# Substitutions in a minibinder against a bacterial sugar epimerase

The target is bacterial dTDP-4-dehydrorhamnose 3,5-epimerase: MNTSGRLKIIEFKISGLWAFSPRIFSDDRGYFFELWNKNTYKDLGLDVNFVQDNVSFSKHGVLRGLHFQNPQPQGKLITVLDGEIFDVAVDLRASSPTFGMWESIIISSQNRIQFYVPPGFAHGFLVLSNHALVHYKCTDFYCPAAETTLLWDDPDVAINWPLNNPILSKKDLEGSRLKDLPKSKLFE

The starting design is a minibinder of 90 residues: MLDDFDLSDETKDILKDFVKEAKEEGKELESANAYDFDDDVILTLQFVYNKDDDDIEKLMGVSFIVDKDDKYKLLKVYGNVSDELLDKVK

The binder meets the target mainly through four strands. At one end of the site, it forms backbone hydrogen bonds with the target's stretch from R6 to E11. In the middle, it covers target E103, S104 and I105, and at the other end it reaches target E84, H60 and the nonpolar L128, P162 and L163. All structures and binding effects here, however plausible, are computed rather than measured.

1. What consequence does Q46K/I56W have for binding? Binder Q46 grazes target N111 and I113, while I56, in a binder loop, rests on target I9 and L44. Predicted binding becomes much weaker, and no reliable pose emerges. Tryptophan may be too bulky here, though the new lysine could share the blame.

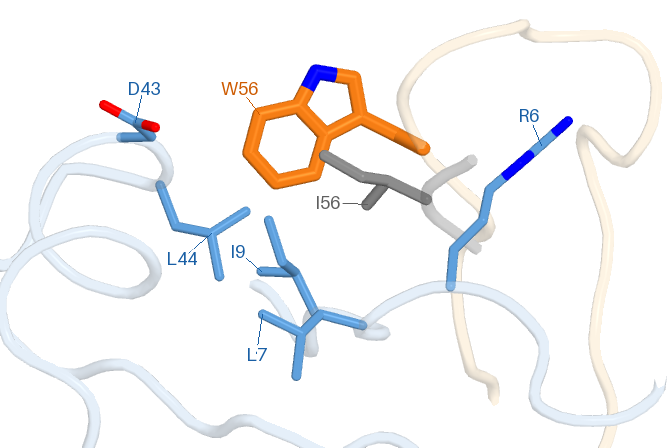
I56W near target I9 and L44, with the old side chain gray, the new one orange and target residues blue. Only one of the repeated predictions is pictured each time, with dashes for its possible hydrogen bonds; the discussion ignores those that don't recur across predictions.

2. Is I56K/K58L a gain-of-affinity change? It alters the same isoleucine along with K58, on the binder's third strand, which forms a salt bridge with target E11. No, it reduces predicted affinity. The variant has no dependable pose, but losing either the nonpolar contact or the charge pair could explain the drop.

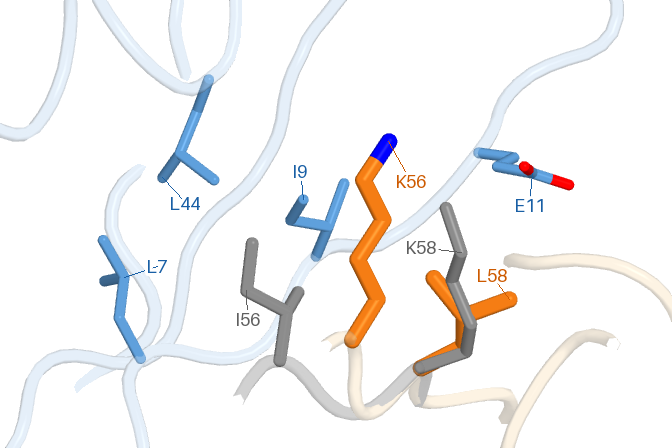
I56K/K58L with target L7, I9, E11 and L44.

3. What happens when the binder carries F37K/V48I? Its first-strand F37 lies against target H60, L128, P162 and L163, and its second-strand V48 touches target K8. Binding is predicted to deteriorate, and the placement becomes uncertain. Lysine probably suits that largely nonpolar patch poorly, although its effect cannot be separated from that of V48I.

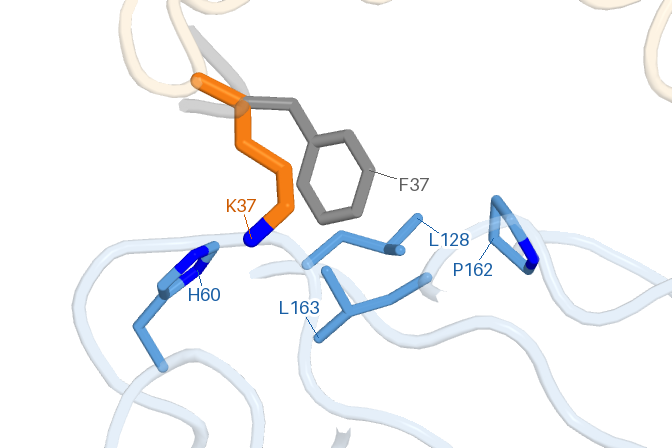
F37K, laid onto the earlier design's pose, with target H60, L128, P162 and L163.

4. What does I42M/Y49N do to binding? On the binder's second strand, I42 touches target L128 and Y49 hydrogen-bonds to target E11. Modelled binding becomes far weaker, with no trustworthy structure to inspect. Flexible methionine may fit less snugly, or asparagine may be too short to fill the tyrosine's place.

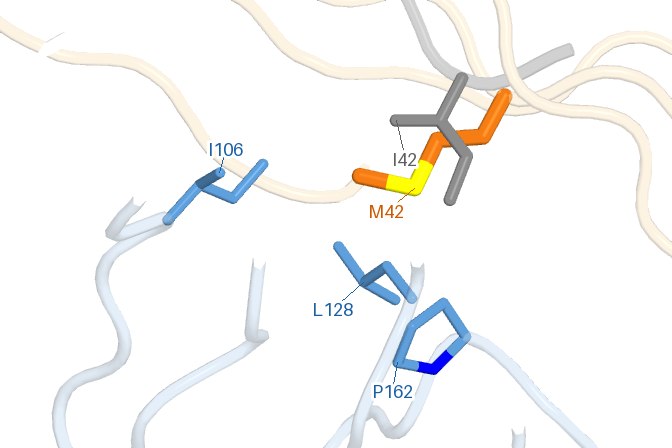
I42M with target I106, L128 and P162.

5. Does L59Y raise affinity? Binder L59, on the third strand, sits against target K8 and I10 and shares a backbone hydrogen bond with target I9. No, predicted affinity falls sharply, and the binder finds no convincing position. The larger ring plausibly crowds a spot where the two backbones must approach closely.

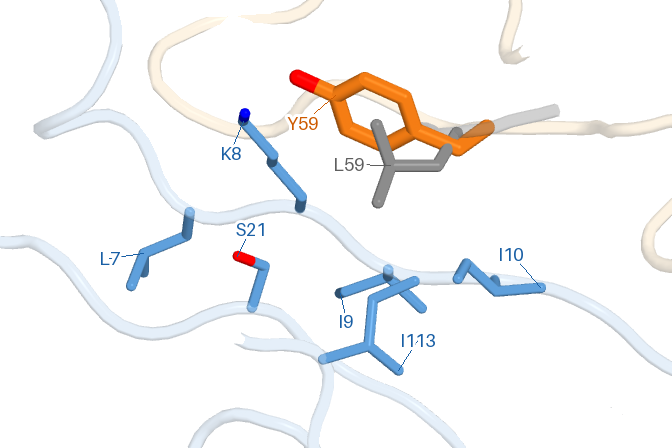
L59Y with target K8, I9 and I10.

6. How does binding fare with I42V alone, which shortens the binder side chain resting on target L128? Binding is expected to deteriorate. The new contacts are uncertain, but valine keeps the branching while losing a carbon, so reach probably matters. The starting sequence remains the working design.

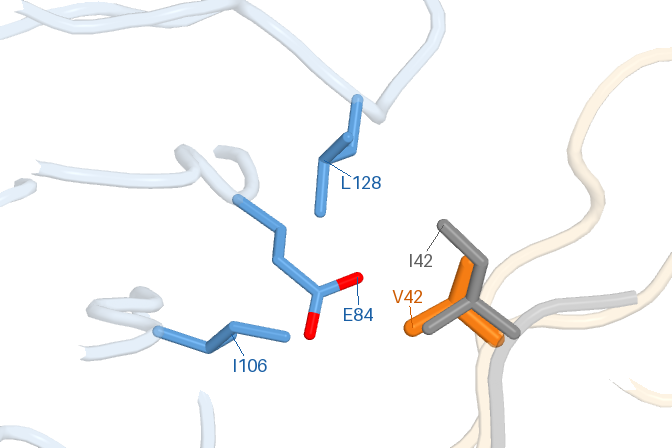
I42V with target E84, I106 and L128.

7. What follows from D55G/K76D? Binder loop residue D55 only brushes target R6, L7 and R23, while K76, on the fourth strand, touches target S104 and forms a salt bridge with target E103. Predicted binding becomes much stronger, and both substitutions enter the working design. D76 lies against target F86, I105 and I106, hydrogen-bonding to S104 and the I106 backbone. G55 makes no lasting contact, and its loop gives up backbone bonds to target R6 and L7. A shorter side chain at 76 may fit better, or glycine may relax the loop.

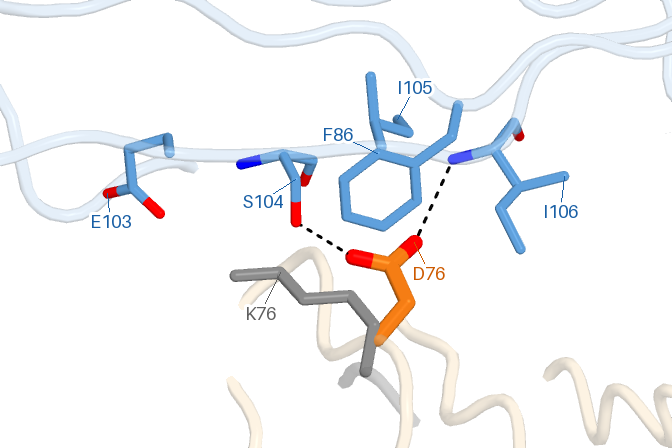
K76D with target F86, E103, S104, I105 and I106.

8. Is E57K a gain-of-affinity substitution? Binder loop residue E57 pairs its charge with target K8 and its backbone with target I9. No, computed affinity drops steeply, leaving no credible pose. The likely reason is that a positive charge now faces the target's lysine, turning attraction into repulsion.

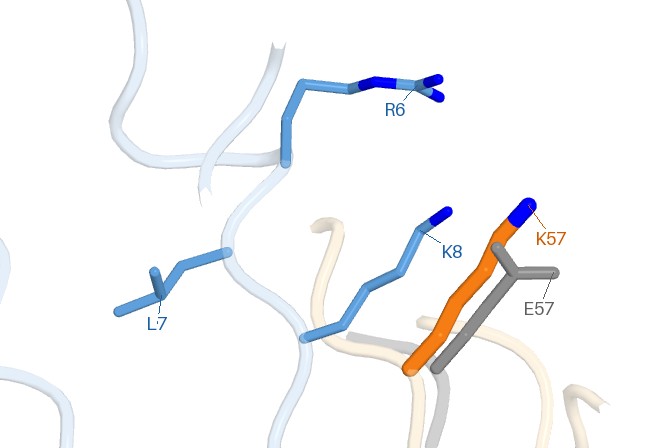
E57K with target R6, L7 and K8.

9. What happens with L59R/L75V? Binder L59 contacts target K8, I9 and I10, and fourth-strand L75 leans on target I106 and P162. Binding is predicted to deteriorate greatly, and the complex cannot be modelled with confidence. Arginine, like tyrosine, may be too large and polar for position 59, while valine may lose packing at 75.

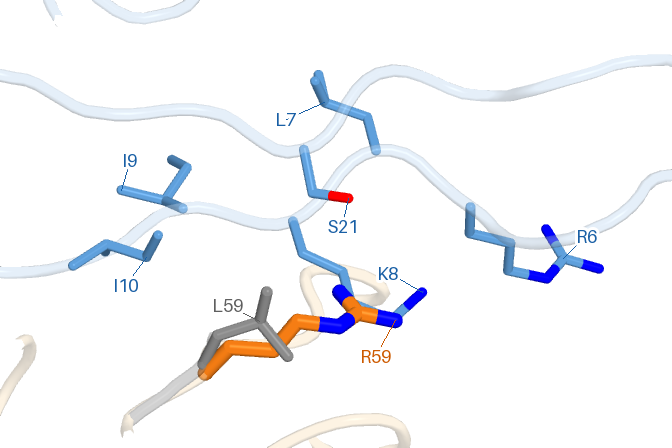
L59R, laid onto the earlier design's pose, with target K8, I9 and I10.

10. What consequence does D83E have, at a position in the binder's second helix with no stable target contact? Essentially none; predicted binding is about the same. Binder E83 also stays free of the target, so lengthening the acid presumably changes little. The working design keeps D83.

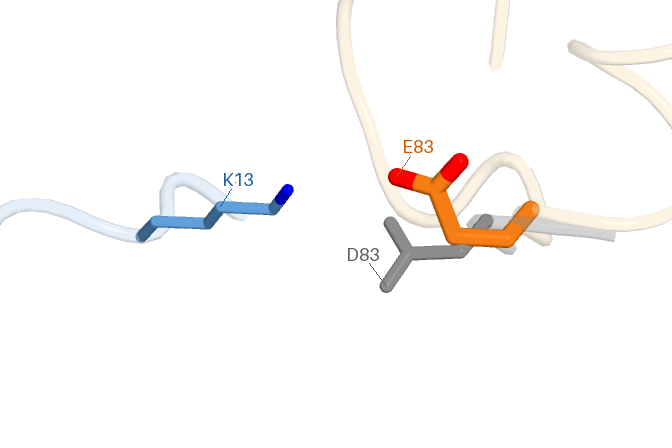
D83E with target K13.

11. Does D76S bring a gain in affinity? Binder D76 is nestled against target F86, I105 and I106, with hydrogen bonds to S104 and the I106 backbone. Yes, predicted affinity improves, and S76 joins the working design. Serine hydrogen-bonds to both the side chain and the backbone of target S104. Elsewhere, the backbone of binder L74 bonds to target N160, and binder D83 forms a salt bridge with target K13. A small hydroxyl probably supplies hydrogen bonding without the cost of burying a charge.

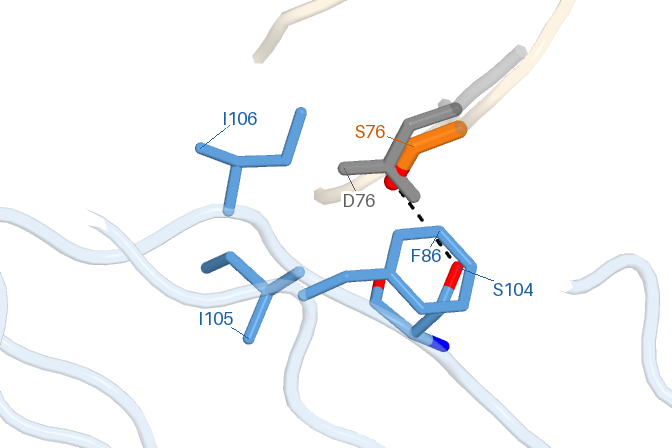
D76S with target F86, S104, I105 and I106.

12. How does binding respond to F37E/I56K? Binder F37 covers the patch around target L128, and binder I56 touches target I9 and L44. Modelled binding deteriorates severely. E37 only skims target H60, L128 and L163, K56 keeps L44 but loses I9, and binder D38 loses its hydrogen bond to target H60. Charged side chains seem poor replacements for this nonpolar packing, though their separate costs are unknown.

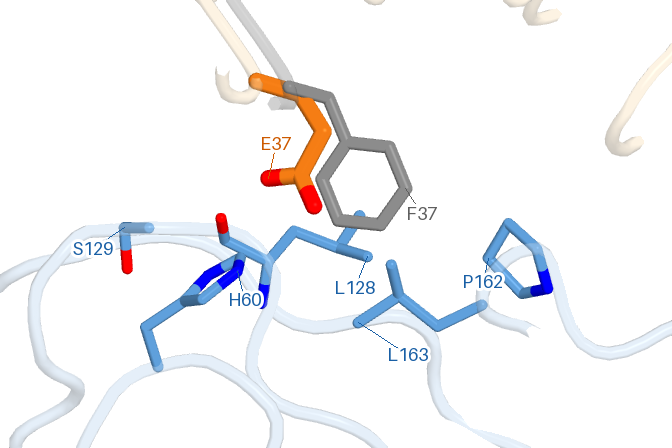
F37E with target H60, L128, P162 and L163.

13. What effect does S76W/V77H have? Binder S76 bonds to target S104, and its strand neighbour V77 scarcely reaches target E103 and S104. Predicted binding becomes much weaker, with no settled pose. Tryptophan probably overfills a space that suits serine and aspartate, although histidine may also disturb the strand.

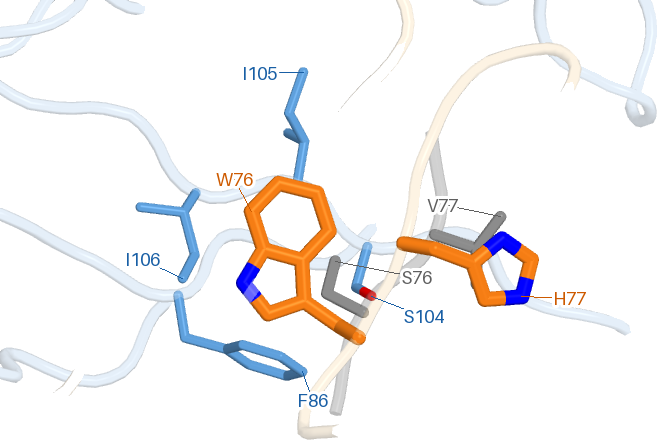
S76W/V77H with target F86, S104, I105 and I106.

14. Is affinity gained with K58Y, which replaces the binder lysine paired with target E11? No, computed affinity is about unchanged, and K58 stays. Y58 rests on target I9 and E11, while binder Y35 gains contact with target Q110 and binder I56 loses target L44. The new packing may offset the lost salt bridge.

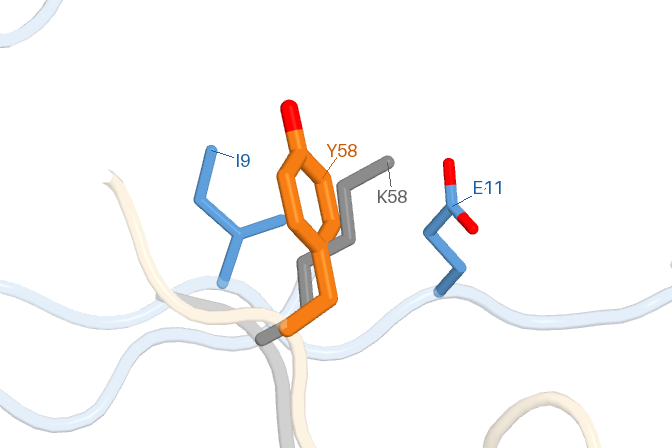
K58Y with target I9 and E11.

15. What happens when the binder carries Y49F/G79Y? Both original residues hydrogen-bond to target E11, Y49 through its side chain and loop residue G79 backbone to backbone. Binding is expected to deteriorate sharply, and the new arrangement is unclear. A ring in place of glycine may obstruct the backbone contact, but the missing hydroxyl at 49 could contribute.

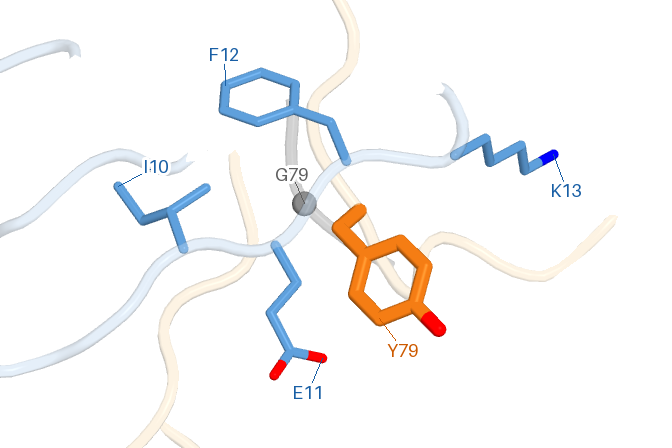
G79Y with target I10, E11, F12 and K13.

16. What does F37D/L75V mean for binding? Binder F37 covers target H60, L128, P162 and L163, while binder L75 now touches target F86 and P162 and bonds through its backbone to target N160. Predicted binding becomes far weaker. D37 makes only glancing contacts, and V75 retains just P162. Hydrogen bonds from binder D38 to target H60 and from binder S76 to the target S104 backbone also disappear. Shrinking both side chains probably leaves this nonpolar region poorly covered.

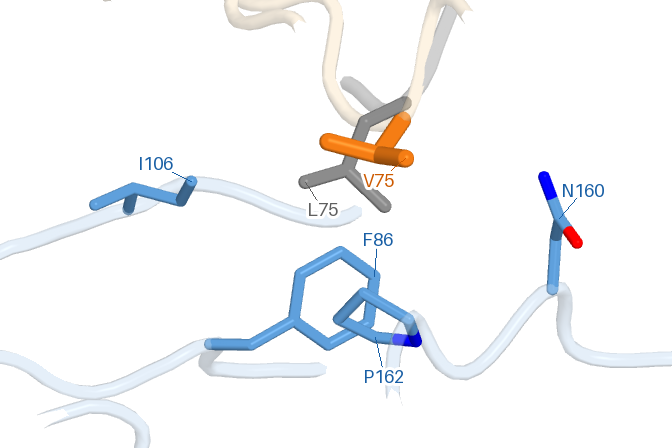
L75V with target F86, I106, N160 and P162.

17. Is Y35R/D38Q a gain-of-affinity pair? On the binder's first strand, Y35 rests on target E84, and in the following loop D38 hydrogen-bonds to target H60. Yes, predicted affinity improves, and both are carried forward. R35 forms a salt bridge with target E84 and reaches L128 and S129, while Q38 keeps the H60 bond and adds contact with target L163. Either gain may outweigh the loss of two links, binder Y49 to target E11 and binder D83 to target K13.

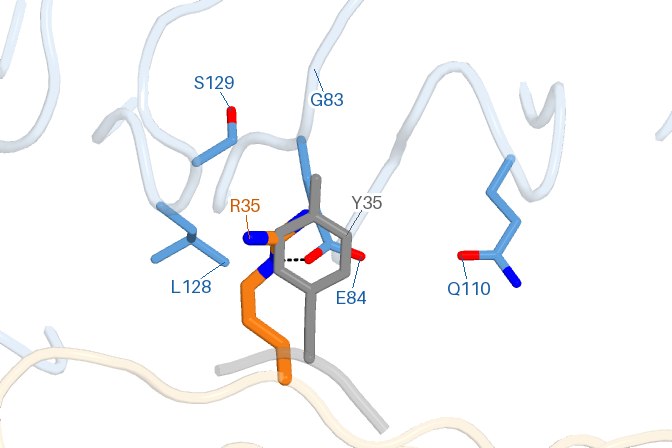
Y35R with target E84, Q110, L128 and S129.

The best design of the series carries Y35R/D38Q/D55G/K76S and is predicted, with a confidently modelled interface, to bind far better than the start: MLDDFDLSDETKDILKDFVKEAKEEGKELESANARDFQDDVILTLQFVYNKDDDGIEKLMGVSFIVDKDDKYKLLSVYGNVSDELLDKVK

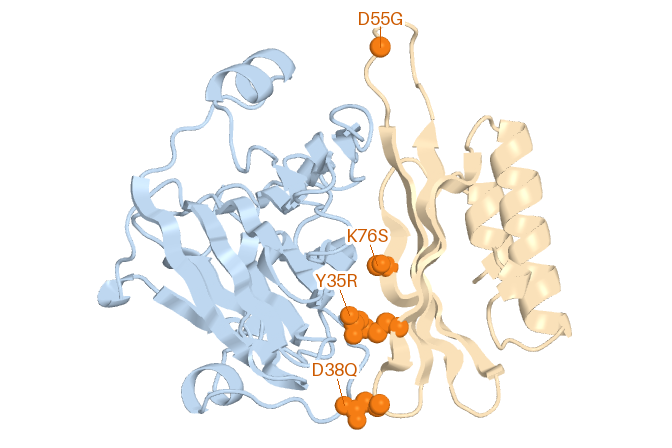
The whole final complex, with the target pale blue, the binder pale orange and side chains that differ from the start as orange spheres.

So what does this target want from a binder? Along target K8 to E11, the predictions favor close backbone contact, with leucine at binder position 59, glutamate at 57 and, on the evidence of paired substitutions, isoleucine at 56 and glycine at 79. Position 58 accepts lysine or tyrosine. Over target L128, P162 and L163, they favor nonpolar cover from binder I42 and probably F37 and L75.

Beside target S104, the predictions favor a small, neutral hydrogen-bonding side chain at binder position 76. They also favor arginine at 35, facing target E84, together with glutamine at 38, near target H60. Glycine at 55 belongs to the best design, though its own contribution is untested. They argue against a positive charge at 57, a bulky residue at 59 and a shorter one at 42, and, with less certainty about each individual position, against charge at 37 or 56 and large rings at 56, 76 or 79.